Target, the photolyase/cryptochrome alpha/beta domain of Xenopus laevis cryptochrome DASH: RVIICLLRNDLRLHDNEVLHWAHRNADQIVPLYCFDPRHYVGTHYFNFPKTGPHRLKFLLESVRDLRITLKKKGSNLLLRRGKPEEVIEDLVKQLGNVSAVTLHEEATKEETDVESAVKQACTRLGIKYQTFWGSTL

Starting minibinder, 79 residues: GLYEQLGQAFRELIRALLEFMDVRPKQVRAVAKRIKAGEKIKNLAAQFSDAEVERAAEKMFSKLDRVKEVEAEIEAANH

The site combined hydrophobic patches with charged surfaces. Binder helix 1 ran from target F46, P53 and L56 past F35 and L79 to L95. Helix 2 covered target V2, V30 and L78, while helix 3 faced the target helix bearing K57, E61, R64, R67 and K71. All structures and binding outcomes described here were computed, not measured.

## Design 1: M21W+L64M

M21W+L64M was evaluated against the starting design, and the predicted effect on binding was strongly unfavorable. Binder W21 kept methionine's contacts with target F35 and R81 and reached Y40, which binder L17 lost. Binder M64 met target K57, L60 and E61 just as leucine had. The bulky indole may have crowded its neighbors, although neither change was tested alone.

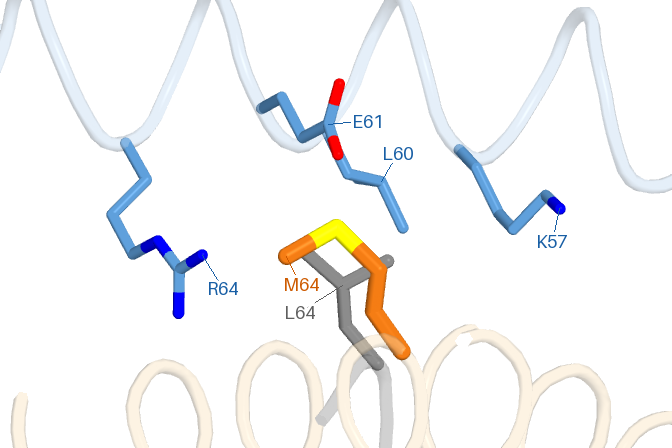
L64M beside target K57, L60, E61 and R64, with the old side chain gray, the new one orange and target residues blue. Only one of the repeated predictions is pictured each time, with dashes for its possible hydrogen bonds; only those that persist from model to model count as bonds in the text.

## Design 2: N43Q+E54Y

Relative to the current lead, still the starting design, N43Q+E54Y reduced predicted binding. Binder loop position 43 exchanged a hydrogen bond to the target G74 backbone for one from its own backbone to target Q28. Binder Y54 lay against target R67 but gave up glutamate's salt bridges with R67 and K71, plausibly a poor trade on this basic surface.

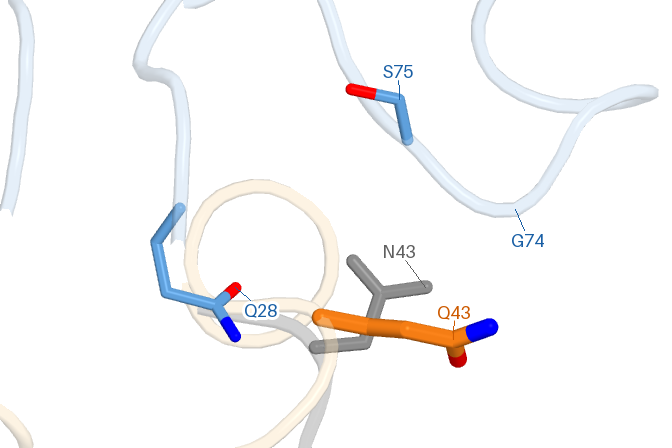
N43Q with target Q28, G74 and S75.

## Design 3: L13V+K36Y

With L13V+K36Y, the interface was predicted to bind worse. In binder helix 1, the shorter V13 only grazed target L60, where leucine had rested. Binder Y36 did more than lysine had, meeting target L95 and hydrogen bonding to the K93 and Q94 backbones. These gains may have been outweighed by looser packing at 13 and polar contacts lost elsewhere.

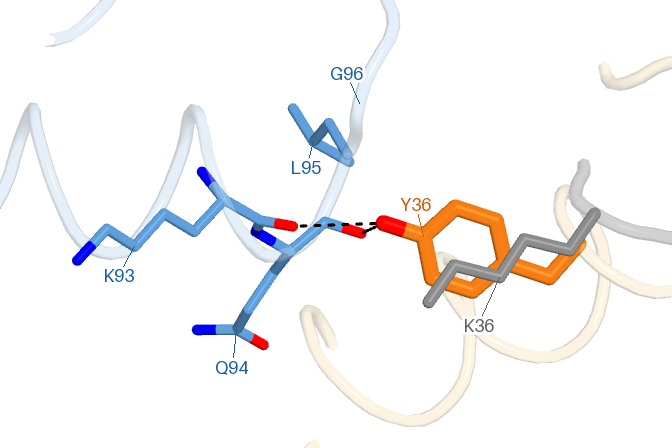
K36Y near target K93, Q94, L95 and G96.

## Design 4: F48W+M60L

By prediction, F48W+M60L may well bind as tightly as the current lead, which was retained. Binder W48 added target L91 to the V30, L78 and L95 patch that phenylalanine had covered, and binder L60 settled more closely against target L60. Meanwhile, binder M21 lost target F35 and binder K68 lost its salt bridge, possibly cancelling the extra hydrophobic contact.

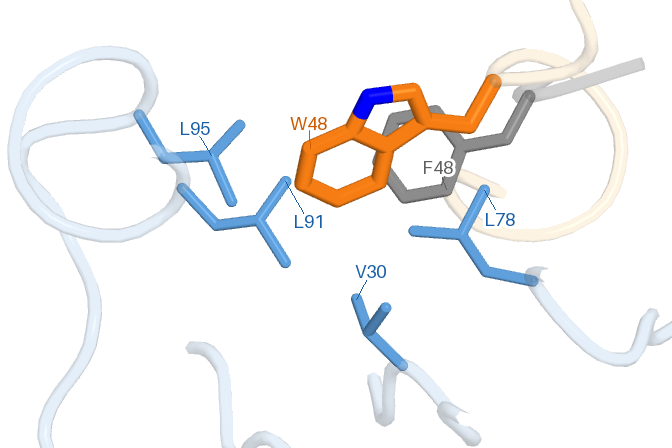
F48W among target V30, L78, L91 and L95.

## Design 5: R24E+F48M

The computed verdict on R24E+F48M was favorable, and it became the current lead. Binder R24 had lacked a stable partner, whereas E24 formed a salt bridge with target R81. The flexible binder M48 preserved the contacts with target V30, L78 and L95, and binder E58 gained a bridge to target R67. An acid plausibly suited these basic surroundings, but either change could have been responsible.

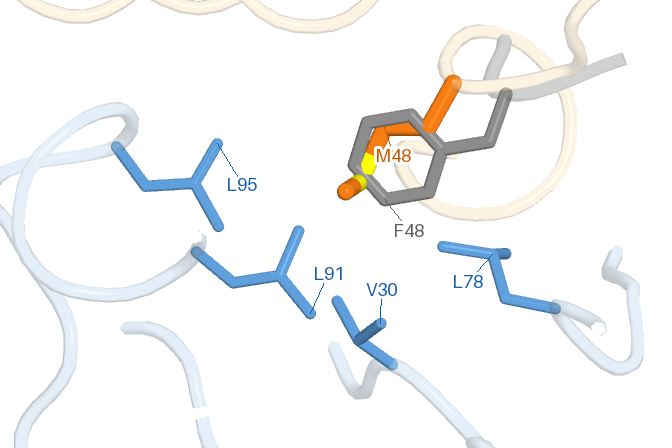
F48M among target V30, L78, L91 and L95.

## Design 6: A32P+E71D

A32P+E71D lowered modelled binding relative to the current lead. Binder P32 lost alanine's light contact with target Q94 and L95. Binder D71 kept the salt bridge to target K57 but no longer lay along it. Proline lacks the amide hydrogen that a helix needs, so distortion of helix 1 was a plausible cause.

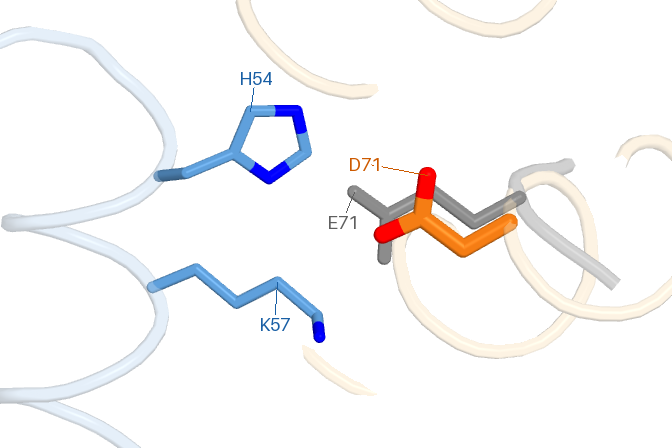
E71D with target H54 and K57.

## Design 7: M21K+A46L+F61E

For M21K+A46L+F61E, the modelled interface bound worse. Binder M21 had nestled among target F35, P37, Y40 and R81, while lysine merely brushed the like-charged R81. Binder E61 formed a salt bridge with target R67 but lost phenylalanine's reach to L79. Closer contact of binder L46 with target G74 and S75 apparently could not offset placing charges at hydrophobic positions.

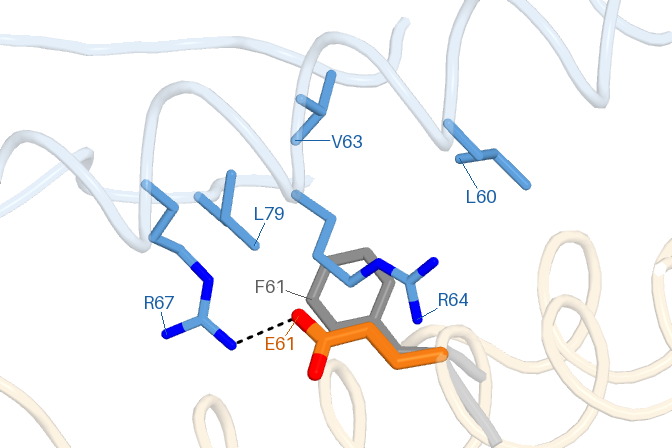
F61E facing target L60, V63, R64, R67 and L79.

## Design 8: A46N+V53E+F61D

Taken as a whole, A46N+V53E+F61D was expected to bind far less tightly than the current lead. The binder could not be placed reliably, leaving its new contacts unknown. Binder A46 and V53 had been peripheral, whereas F61 had rested against target R64, R67 and L79. Replacing that ring with a short acid was the likeliest cause, though not an isolated one.

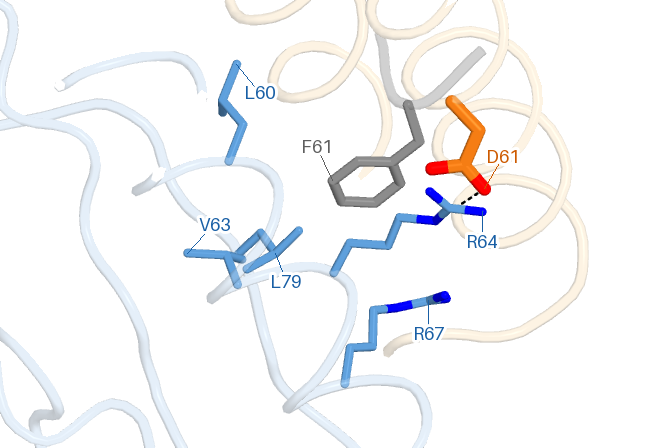
F61D with target L60, V63, R64, R67 and L79.

## Design 9: F20H+E58K

The prediction for F20H+E58K was strongly unfavorable. Binder F20 had contacted target F35 and L79, and binder E58 had paired with target R67. Histidine is more polar than phenylalanine, and lysine could repel the arginine, but no trustworthy arrangement of the complex emerged to support either explanation.

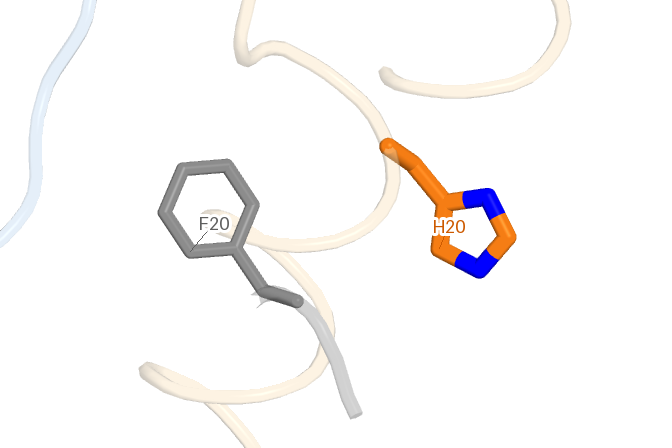
F20H, with the old binder laid onto the new pose and no target residue close enough to draw.

## Design 10: E24Q+I35V+E58Q

E24Q+I35V+E58Q did essentially nothing to predicted binding and was not kept. The glutamines at binder 24 and 58 removed the salt bridges to target R81 and R67, respectively. Binder V35, like isoleucine, only skimmed target L95 and N97. The bridges gained in design 5 therefore seemed dispensable, a caution against crediting them for that improvement.

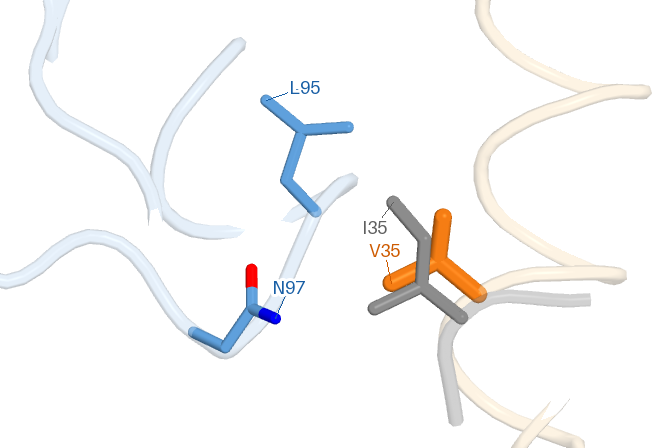
I35V near target L95 and N97.

## Design 11: L17I+E58D+E71R

With L17I+E58D+E71R, the interface was computed to bind about the same, so the current lead stayed. Binder I17 retained target Y40 and L56 but lost F35, and binder D58 still paired with target R67. Binder R71 gave up the salt bridge to target K57. New contacts from binder F10 to target Y45, F48 and L56 may have compensated.

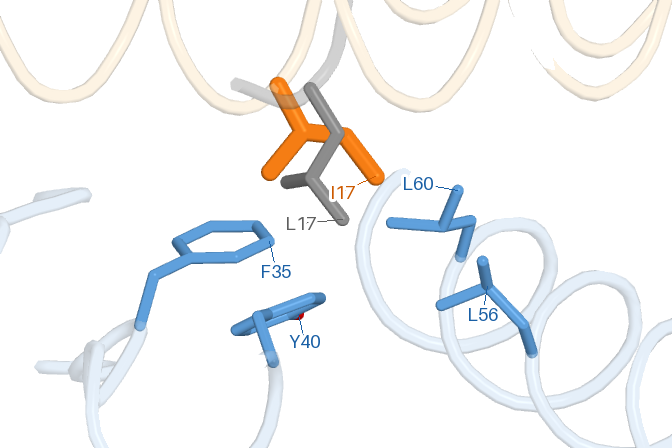
L17I among target F35, Y40, L56 and L60.

## Design 12: V28D+A32Q

As modelled, V28D+A32Q may well match the current lead in affinity, and it was not carried forward. Binder V28 had contacted target L91, Q94 and L95, while aspartate only grazed Q94. Binder position 32 stayed marginal. Binder I35 came to rest on target L95, perhaps replacing some of the lost hydrophobic cover.

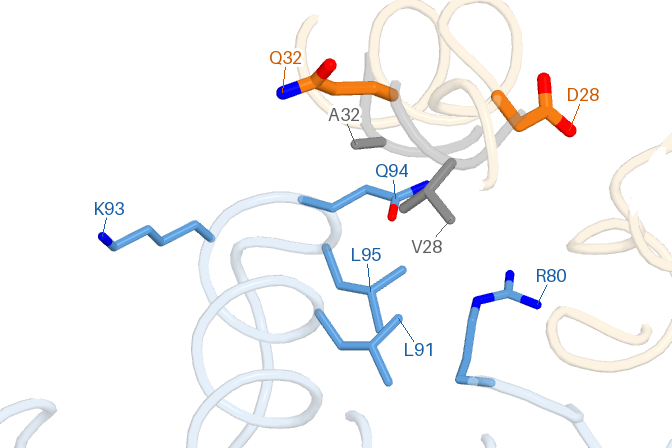
V28D+A32Q with target R80, L91, K93, Q94 and L95.

## Design 13: A45T+M60L+K68H

The computed call on A45T+M60L+K68H was slightly unfavorable. Binder T45 kept target N76, adding P31 and a hydrogen bond to the I29 backbone, while binder L60 still met target L60. Binder H68 replaced a salt bridge to target E61 with a hydrogen bond. That exchange, or binder L44 loosening from target Q28 and V30, could explain the small decline.

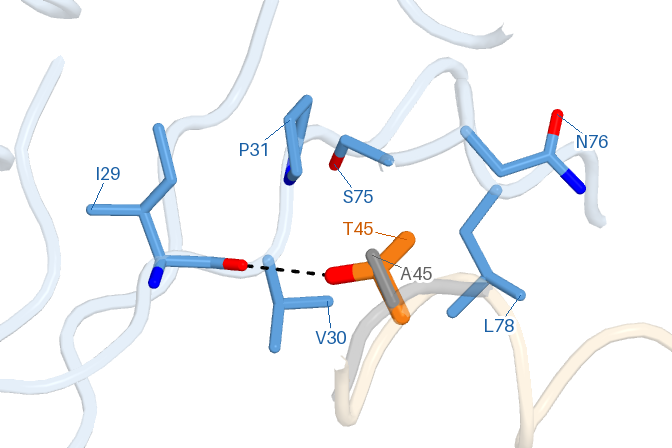
A45T beside target I29, P31, S75 and N76.

## Design 14: L44T+F61E

L44T+F61E sharply reduced predicted binding. Binder T44 hydrogen bonded to target Q28 but lost leucine's contacts with V2 and V30, and nearby binder M48 lost target L78. Binder E61 again exchanged target L79 for a salt bridge with R67. Weakening the hydrophobic footing of helices 2 and 3 together probably cost more than the polar contacts returned.

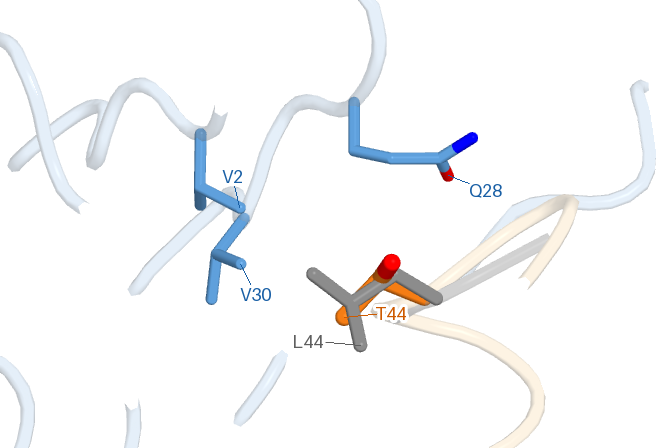
L44T with target V2, Q28 and V30.

## Design 15: R11M+M21V+I35M

For R11M+M21V+I35M, the modelled interface bound much as before, leaving the current lead in place. Binder V21 left target F35, P37 and Y40, keeping R81 and adding L79, which suggested that a smaller aliphatic residue could serve here. Binder M11 kept target Y45 but lost F46, and binder position 35 remained peripheral.

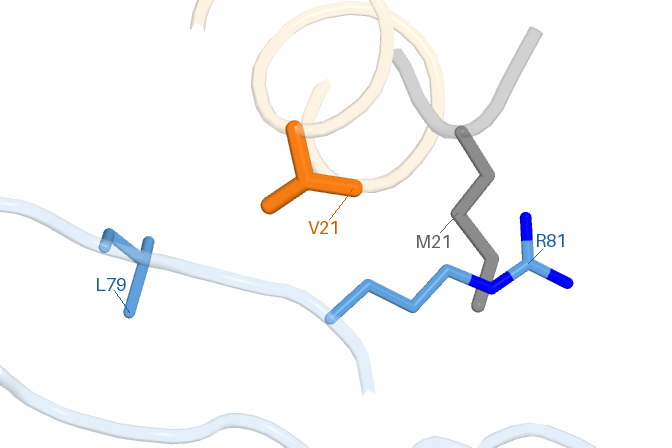
M21V near target L79 and R81, with the old binder laid onto the new pose.

## Design 16: F10Y+E73Q

By prediction, F10Y+E73Q may well bind slightly more tightly, and it became the current lead. Binder Y10 retained the ring's contact with target P53 and also reached target loop residue F48. Binder position 73 had no consistent partner before or after. Tyrosine was thus the likelier contributor, although an indirect effect of Q73 could not be excluded.

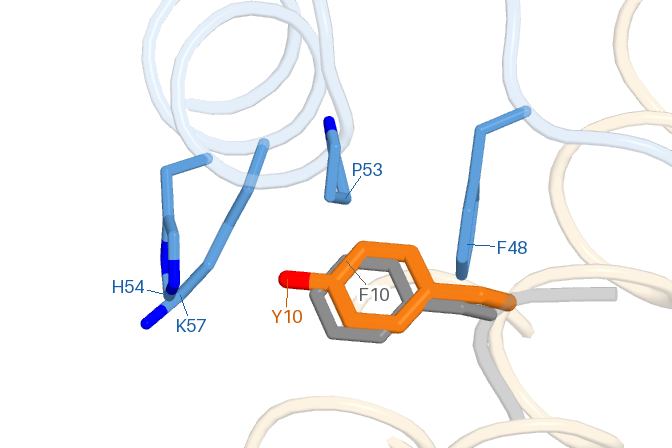
F10Y beside target F48, P53, H54 and K57.

## Design 17: R11K+M21L+P25E

R11K+M21L+P25E received a favorable prediction and took over as the current lead. Binder L21 kept target F35 while shifting from Y40 and R81 to the strand residues L79 and R80. Binder E25 preserved proline's contact with target R80 and added a salt bridge to it, whereas binder K11 lost target F46. Charge pairing, leucine's fit and removing a proline from helix 1 could each have helped.

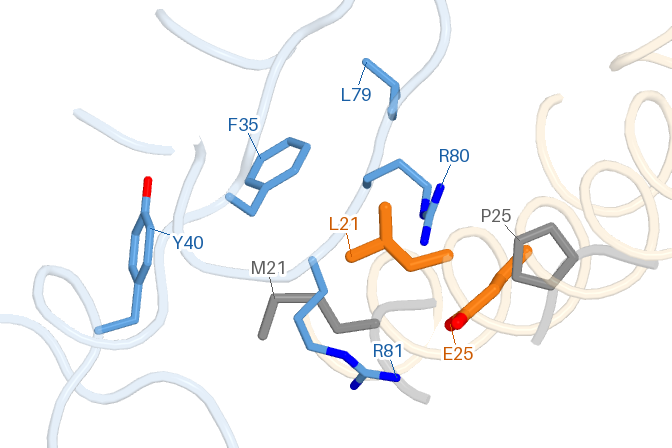
M21L+P25E with target F35, Y40, L79, R80 and R81.

## Design 18: L18E+M48F

L18E+M48F left computed binding essentially unchanged and was not adopted. Binder E18 stayed against target F46 and met R81 through a backbone hydrogen bond in place of packing. Binder F48 added target V30 to L78 and L95, but binder E25 lost its salt bridge to target R80. Gains and losses may have balanced.

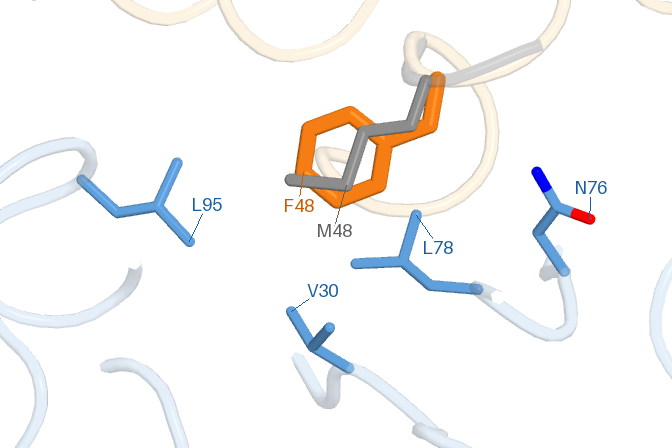
M48F among target V30, N76, L78 and L95.

## The resulting binder

Design 17 was the best overall, carrying F10Y+R11K+M21L+R24E+P25E+F48M+E73Q, and was predicted to bind far better than the start.

Final sequence: GLYEQLGQAYKELIRALLEFLDVEEKQVRAVAKRIKAGEKIKNLAAQMSDAEVERAAEKMFSKLDRVKEVEAQIEAANH

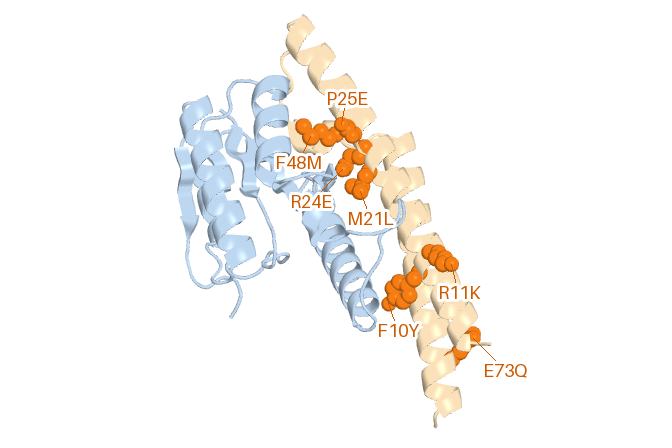
The whole final complex, with the target pale blue, the binder pale orange and side chains that differ from the start as orange spheres.

Because changes always came in groups, preferences at single positions remain inferences. The predictions favored a hydrophobic face on binder helix 1: an aromatic residue at 10 against target P53, leucine at 13 by target L56 and L60, and F20 and a medium-sized aliphatic residue at 21 over the target F35 and L79 patch. On helix 2 they favored leucine at 44 beside target Q28 and a hydrophobic residue at 48 over target L78 and L95, where methionine, phenylalanine and tryptophan all seemed acceptable. On helix 3 they favored keeping F61 against target R64.

Around this core, the predictions favored acids facing the target's basic residues: binder D22 and E25 by target R81 and R80, binder E54 by target R67 and K71, and binder D65 by target R64. Salt bridges from binder 24, 58 and 71 appeared dispensable, and positions 11, 28 and 35 were tolerant. The changes to avoid, on these predictions, were tryptophan or lysine at 21, proline at 32 and polar replacements at 20, 44 or 61, even when they offered a new hydrogen bond or salt bridge.